The target was a ketosteroid isomerase-like protein from Alphaproteobacteria.

Its sequence was: MSEESTVLAVAERFFAAVEAGDAATVRDSYAPDVVIWHGHTRQQQDRETNVDTLTQFIALTGDRRYTDRKLRFFPGGFVQQHLLIATSNGGAVLELPAALVCEVADGRITRLEEYFDNAAVIEWSQAPNFA

The starting minibinder, 68 residues long, was: MDEPEREYLIVKKEVILELRILSVLIKANPDEAKELRKEKQVLKNLLRVLMMLYGDKSKDYDFKNDDD

Structure prediction before any mutation:
Amino acid sequence: MSEESTVLAVAERFFAAVEAGDAATVRDSYAPDVVIWHGHTRQQQDRETNVDTLTQFIALTGDRRYTDRKLRFFPGGFVQQHLLIATSNGGAVLELPAALVCEVADGRITRLEEYFDNAAVIEWSQAPNFA
Amino acid sequence: MDEPEREYLIVKKEVILELRILSVLIKANPDEAKELRKEKQVLKNLLRVLMMLYGDKSKDYDFKNDDD
């Protein structure tokens, strides 16, 4: 497979795992020394901290879908823009535009930078039907 | 401490304070307790998501006690 095909396959597996709530596959998609960075904290997380955050998000939601996906290869990684649609366990809907810039080496994500509107997530948590 | 962390900790403290105030008000006002518990649940949800967004694993609020 070309580098492009290999990198894009990593991206597809990663996002499908999140939609499925498959935290183990998400964890295995990361290199052991992956760096995850979020725009709202401007701080880094390691693999285990990020997987724990994702596990909490999965536990709070009954459904997760990436829509309007725009996935683009670059040498060494990929960029994805999307609209995340997630439904809380009580039925409150989150519609969250996001962008990710990721680096990939040896079939695993070595860096993930994510940008989204933090206020939208906070507002969603305050819905009367959130839980 | 950087700016986003400082701002987060201020908001976290304010939410926890409001949760504790609501607990007192629920006990003091039986006739209003049902509506006050709804308000408390909204703030508990907010605190959970806020702590998730900032990777906060502390036990600064006990979600399990009297918060069931």

All structures and outcomes here came from computational prediction, and none was tested experimentally.

The first round made two binder mutations, E5L and V42R. E5, in helix 1, had grazed target Q43, while V42, in helix 2, rested against target Q126. The modelled interaction got stronger, and this variant became the incumbent, the basis for further mutations and the design to beat. L5 found no steady partner, but R42 added hydrogen bonds to Q126, one involving backbone, even as binder L46 lost its packing there. The long polar arginine plausibly helped, though the mutations were not tested separately.

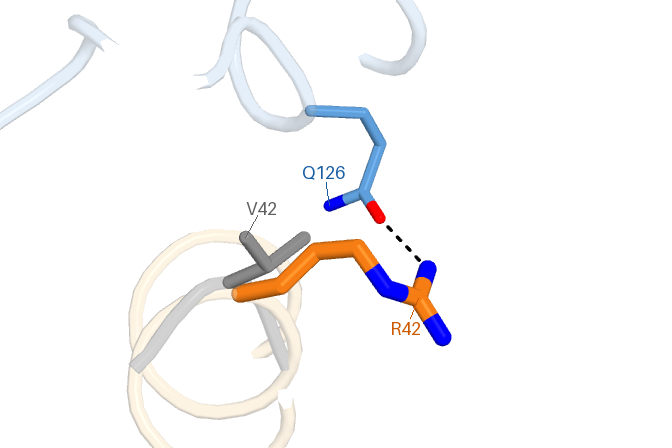
Binder mutation V42R beside target Q126, with the old side chain gray, the new one orange and the target blue. Each close-up shows one of several predicted models, with close polar atoms joined by dashes; the description keeps to bonds found in a majority of the models.

Next came N45G and M52L, both in helix 2. N45 had leaned on target F130, and M52 on target Q56, F57 and L60. Predicted affinity fell sharply, and the incumbent stayed. Glycine only brushed the target, while leucine traded L60 for T53. Glycine removes packing surface and tends to loosen helices, and branched leucine may have lacked methionine's reach.

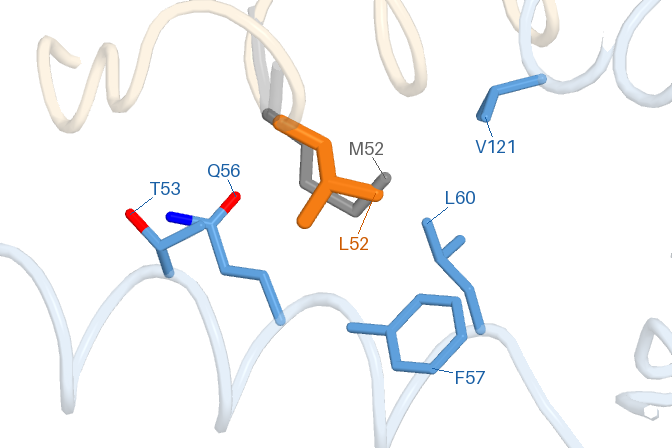
M52L among target T53, Q56, F57, L60 and V121.

Round three paired N45F with M52L, again changing the binder's contacts with F130 and the target helix around F57. This variant came out far behind in the prediction. It could not be placed reliably on the target, so there were no contacts to explain the loss.

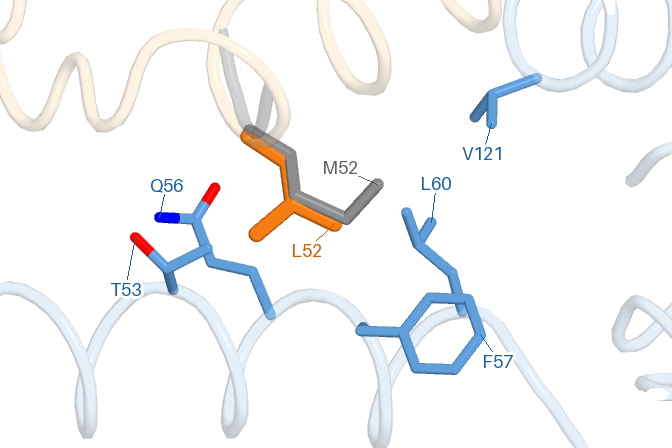
M52L, overlaid on the earlier design's pose, with target T53, Q56, F57, L60 and V121.

Round four tried D2Y and R42G. D2, in the binder's opening loop, had hydrogen-bonded to target Q43, and binder R42 to Q126. The result was inferior by the score. Tyrosine lay against the target's own R42, while glycine held no steady contact. Losing hydrogen bonds at both sites probably outweighed the new packing.

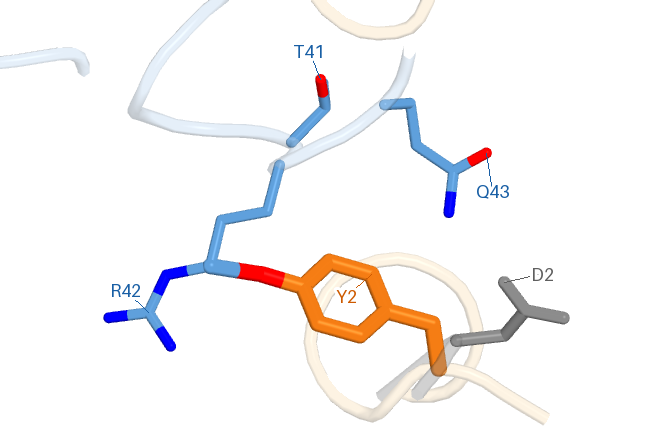
D2Y near target T41, R42 and Q43.

R42F and L46F then put two aromatic rings on helix 2, where R42 had bonded to Q126 and L46 had skimmed target I122, S125 and Q126. A large predicted loss followed. Both rings met Q126, and F46 also met I122, but the arginine's hydrogen bonds vanished and binder P4 slipped off target T41. Nonpolar bulk seemed a poor substitute for polar bonding to a glutamine.

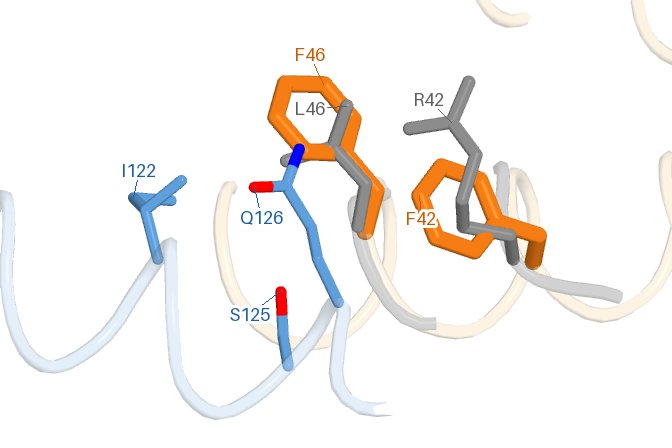
R42F and L46F facing target I122, S125 and Q126.

Round six combined N45D, at the contact with target F130, and L46F, at the lightly engaged position next door. The modelled interaction got much weaker. Aspartate still touched F130 and the ring settled against I122 and Q126, but binder R42 lost its packing and a hydrogen bond to Q126. The ring may have crowded the arginine, or a negative charge may have sat poorly beside F130.

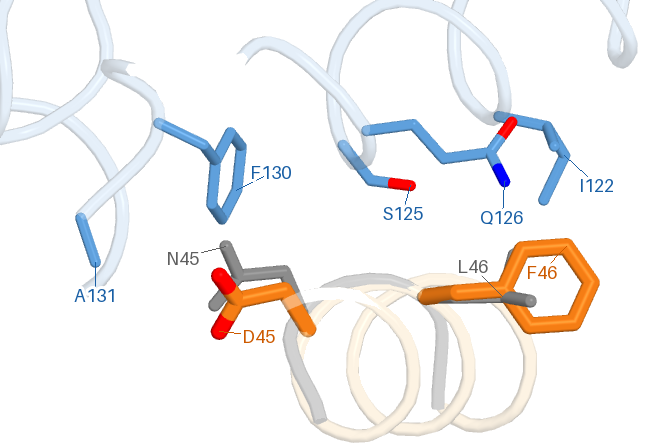
N45D and L46F with target I122, S125, Q126, F130 and A131.

In round seven, M1N replaced the binder's first residue, which had grazed target Q43, and N45E replaced the partner of F130. The pair was far inferior by the score. N1 remained peripheral, while E45 kept F130 and added target A131. Those contacts did not explain the drop, although partly burying a charge could have been costly.

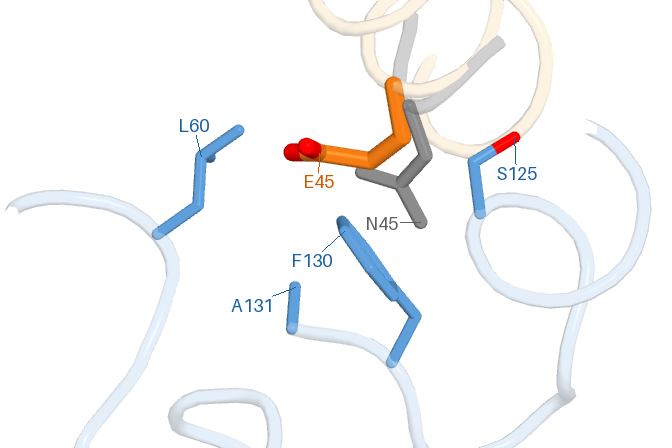
N45E with target L60, S125, F130 and A131.

Q41W and L46N followed, changing helix 2 residues that had only brushed the target, Q41 at A131 and L46 around S125. Predicted affinity fell steeply. Tryptophan rested on A131, and asparagine hydrogen-bonded to S125 and touched Q126, but binder R42 lost its whole hold on Q126. The new contacts apparently came at the expense of more valuable ones.

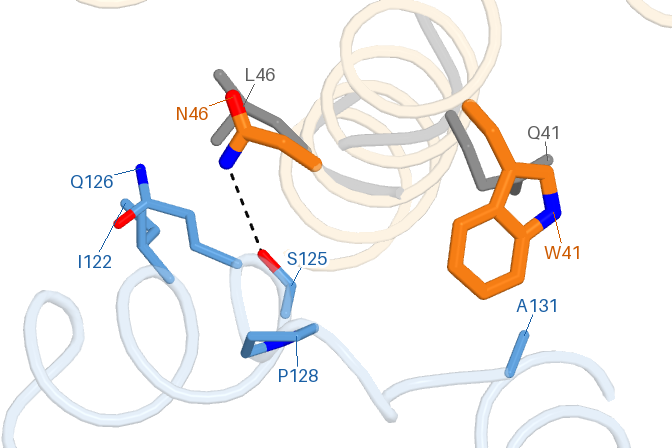
Q41W and L46N with target I122, S125, Q126, P128 and A131.

Round nine enlarged two hydrophobic residues of helix 2 through V49L and L50F. V49 had nestled among target V121, S125 and F130, and L50 against I122. The predicted loss was large. No trustworthy arrangement of the complex emerged, so overcrowding of a snug patch remained only a guess.

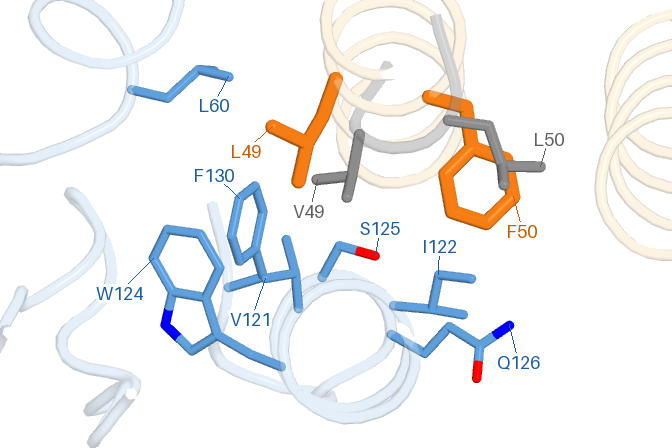
V49L and L50F with target L60, V121, I122, W124, S125, Q126 and F130.

Round ten brought R42Q and R48Y. The first of these binder arginines had bonded to Q126, and the second had scarcely reached target L60. The variant came out behind in the prediction. Tyrosine gained packing against target Q56 and L60, but glutamine only grazed Q126. Polarity alone seemed insufficient at position 42, where arginine's length probably mattered too.

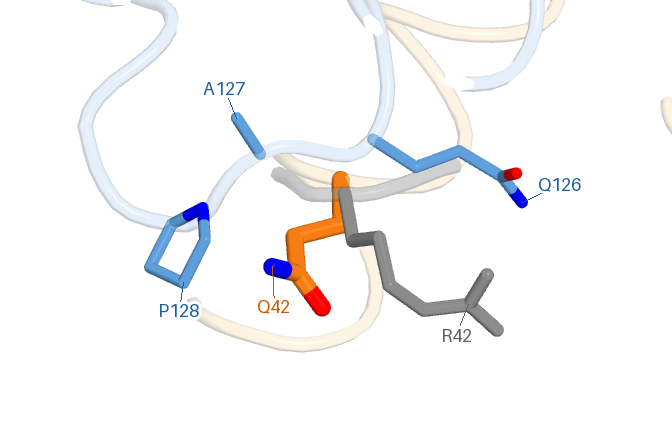
R42Q near target Q126, A127 and P128.

Then came A28E, at a helix 1 site with no steady target contact, and M52W, at the methionine lying against Q56, F57 and L60. The modelled interaction weakened greatly. E28 stayed out of contact, while tryptophan kept the old partners, added target T53 and V121, and hydrogen-bonded to the T53 backbone. Binder L53, however, lost target I122, suggesting that the big ring disturbed its neighbor's fit.

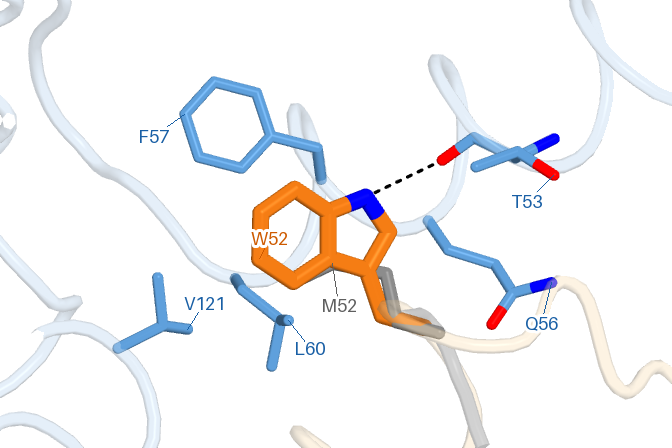
M52W among target T53, Q56, F57, L60 and V121.

Round twelve introduced P4Y in helix 1 and L50Y in helix 2. The proline had rested on target T41 and R42, the leucine on I122. Predicted affinity was essentially unchanged, and neither mutation was kept. Y4 added contact with target H40 and a hydrogen bond to target R42, and Y50 retained I122, but binder L53 lost its packing and backbone hydrogen bond with H40. Gains and losses may have cancelled. Since position 50 accepted a ring here, V49L became the likelier culprit in round nine.

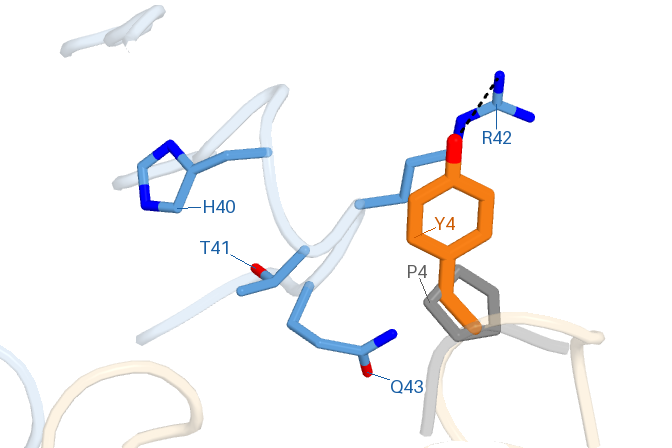
P4Y beside target H40, T41, R42 and Q43.

N45F and L53Q made up round thirteen. N45 had touched F130, while L53, late in helix 2, had bonded to H40 and sat among target F116, N118, V121 and I122. The prediction put this variant far behind. Its position on the target was uncertain. A polar amide would plausibly suit that largely hydrophobic pocket poorly, but N45F could also have been responsible.

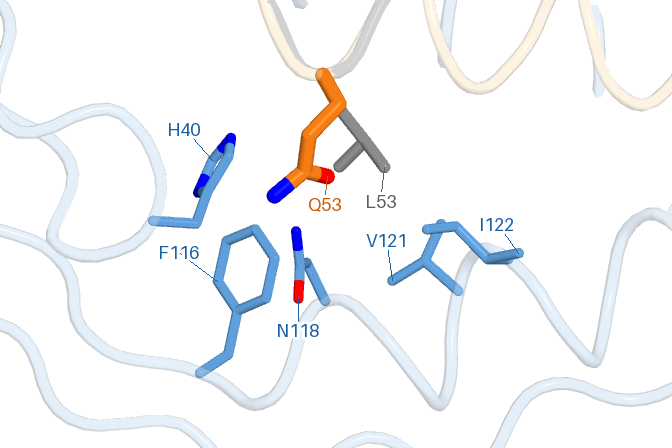
L53Q, overlaid on the earlier design's pose, with target H40, F116, N118, V121 and I122.

Round fourteen tested N45L and L46W, at the binder's contact with F130 and its glancing approach to I122, S125 and Q126. Predicted affinity dropped a long way. With no dependable model of the complex, the cause stayed open, though every pair altering either position had so far fared badly.

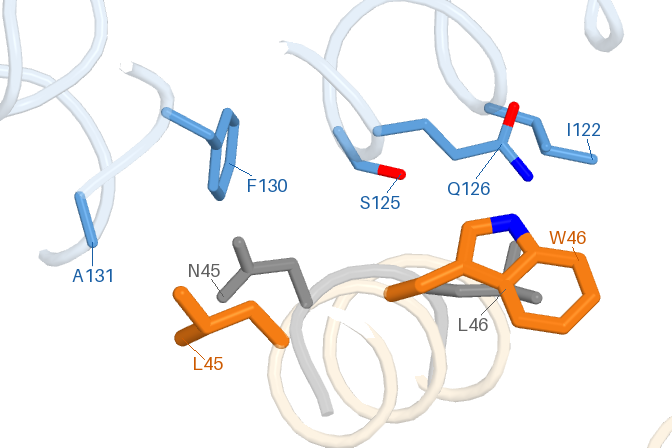
N45L and L46W with target I122, S125, Q126, F130 and A131.

The next pair was M1L and R48A, replacing residues in faint contact with target Q43 and L60, respectively. It finished about level by the score, so the incumbent remained. L1 had no steady partner, and A48 just skimmed Q56 and L60. Neither original side chain seemed to contribute much, which pointed toward N45E as the trouble in round seven.

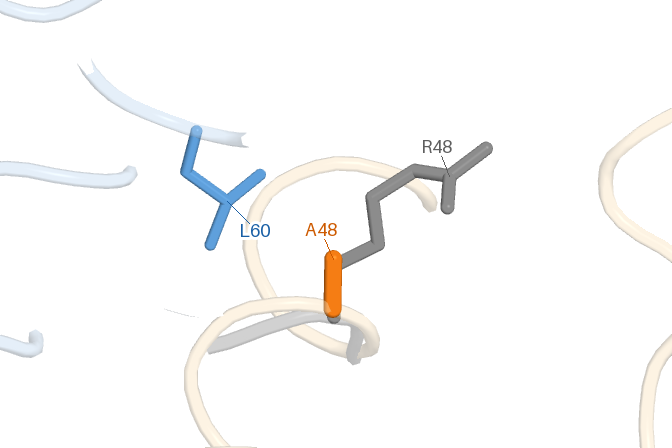
R48A near target L60.

Round sixteen made D2T and L5M. D2 had hydrogen-bonded to target Q43, whereas L5 had no lasting contact. Predicted affinity rose, and both mutations passed into a new incumbent. Threonine hydrogen-bonded to the backbone of target T41 and leaned on target R42, while methionine reached T41 and Q43. Together, a short polar side chain and a long flexible one appeared to fit this stretch more closely.

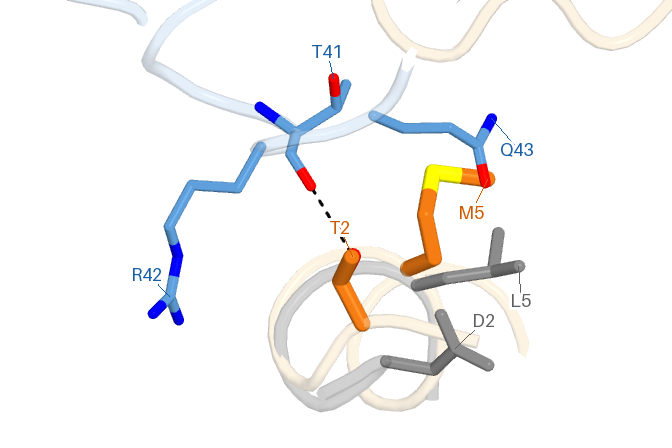
D2T and L5M against target T41, R42 and Q43.

On that background came E3R and L53F. E3, in helix 1, had lacked a steady partner, and L53 had engaged target H40, F116 and V121. The modelled interaction got weaker, and the pair was dropped. Phenylalanine kept the backbone bond to H40 but shifted its packing from H40 to F57, while R3 sat near the positively charged target R42. Binder R42 also lost its backbone bond to Q126, and binder V49 lost V121. Charge repulsion, the larger ring or both may have been to blame.

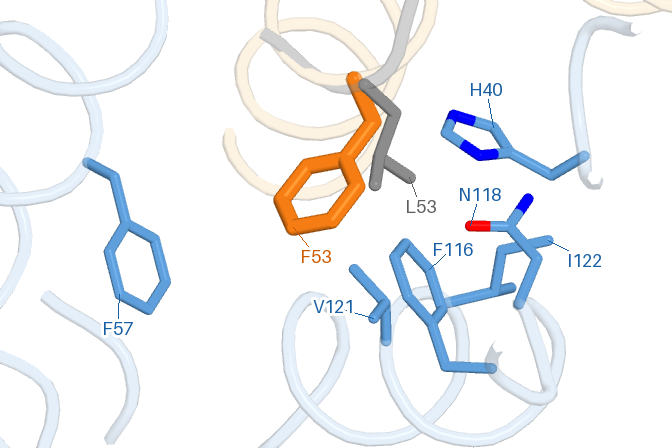
L53F among target H40, F57, F116, N118, V121 and I122.

Round eighteen combined L46E and Y54G in helix 2. L46 had lightly touched I122, S125 and Q126, while Y54 had lain against target H40 and T41 and hydrogen-bonded to N118. The outcome was a large predicted loss. The complex could not be modelled with confidence, but glycine necessarily removed tyrosine's ring and hydroxyl, and a charge near I122 may have added to the cost.

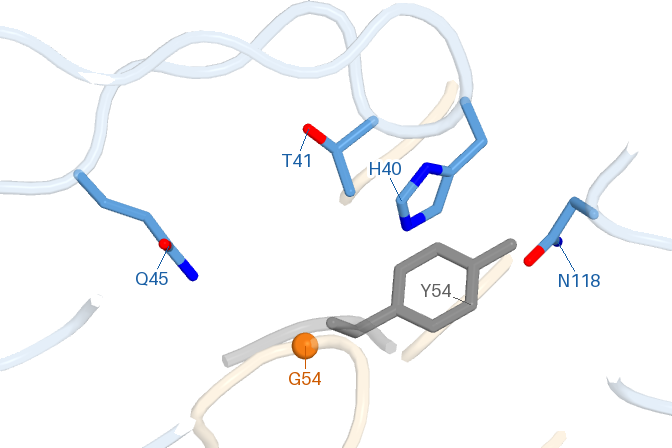
Y54G, overlaid on the earlier design's pose, with target H40, T41, Q45 and N118.

The best design overall was therefore the incumbent from round sixteen, far superior to the start by the score and with a confidently predicted interface. It differed from the start by D2T, E5M and V42R.

Its sequence was: MTEPMREYLIVKKEVILELRILSVLIKANPDEAKELRKEKQRLKNLLRVLMMLYGDKSKDYDFKNDDD

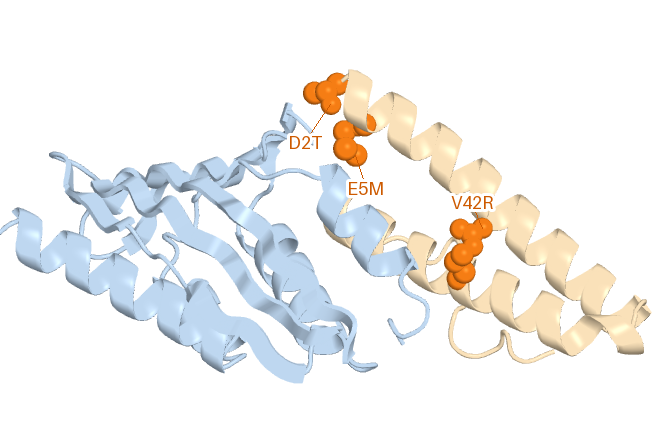
The whole final complex, with the target pale blue, the binder pale orange and side chains that differ from the start as orange spheres.

What did this target want from a binder? The predictions favored a helix 2 face of moderately sized hydrophobic residues: V49 against target V121 and F130, L50 against I122, M52 against Q56 and F57, and L53 against H40 and F116. Around these, they favored a small neutral N45 beside target F130, Y54 bonding to target N118, and a long hydrogen-bond donor, binder R42, reaching Q126. Near the binder's beginning, T2, P4 and M5 suited target T41 through Q43, while positions 1 and 48 appeared to matter little.

Because mutations came in pairs, the warnings about single positions were inferences. The predictions argued against replacing binder R42, N45 or L46, reshaping V49, M52 or L53, stripping away Y54, or putting positive charge near target R42. Added contacts often failed to pay when established ones were lost, and the predicted gains came from better contacts at the edges with the hydrophobic center left unchanged.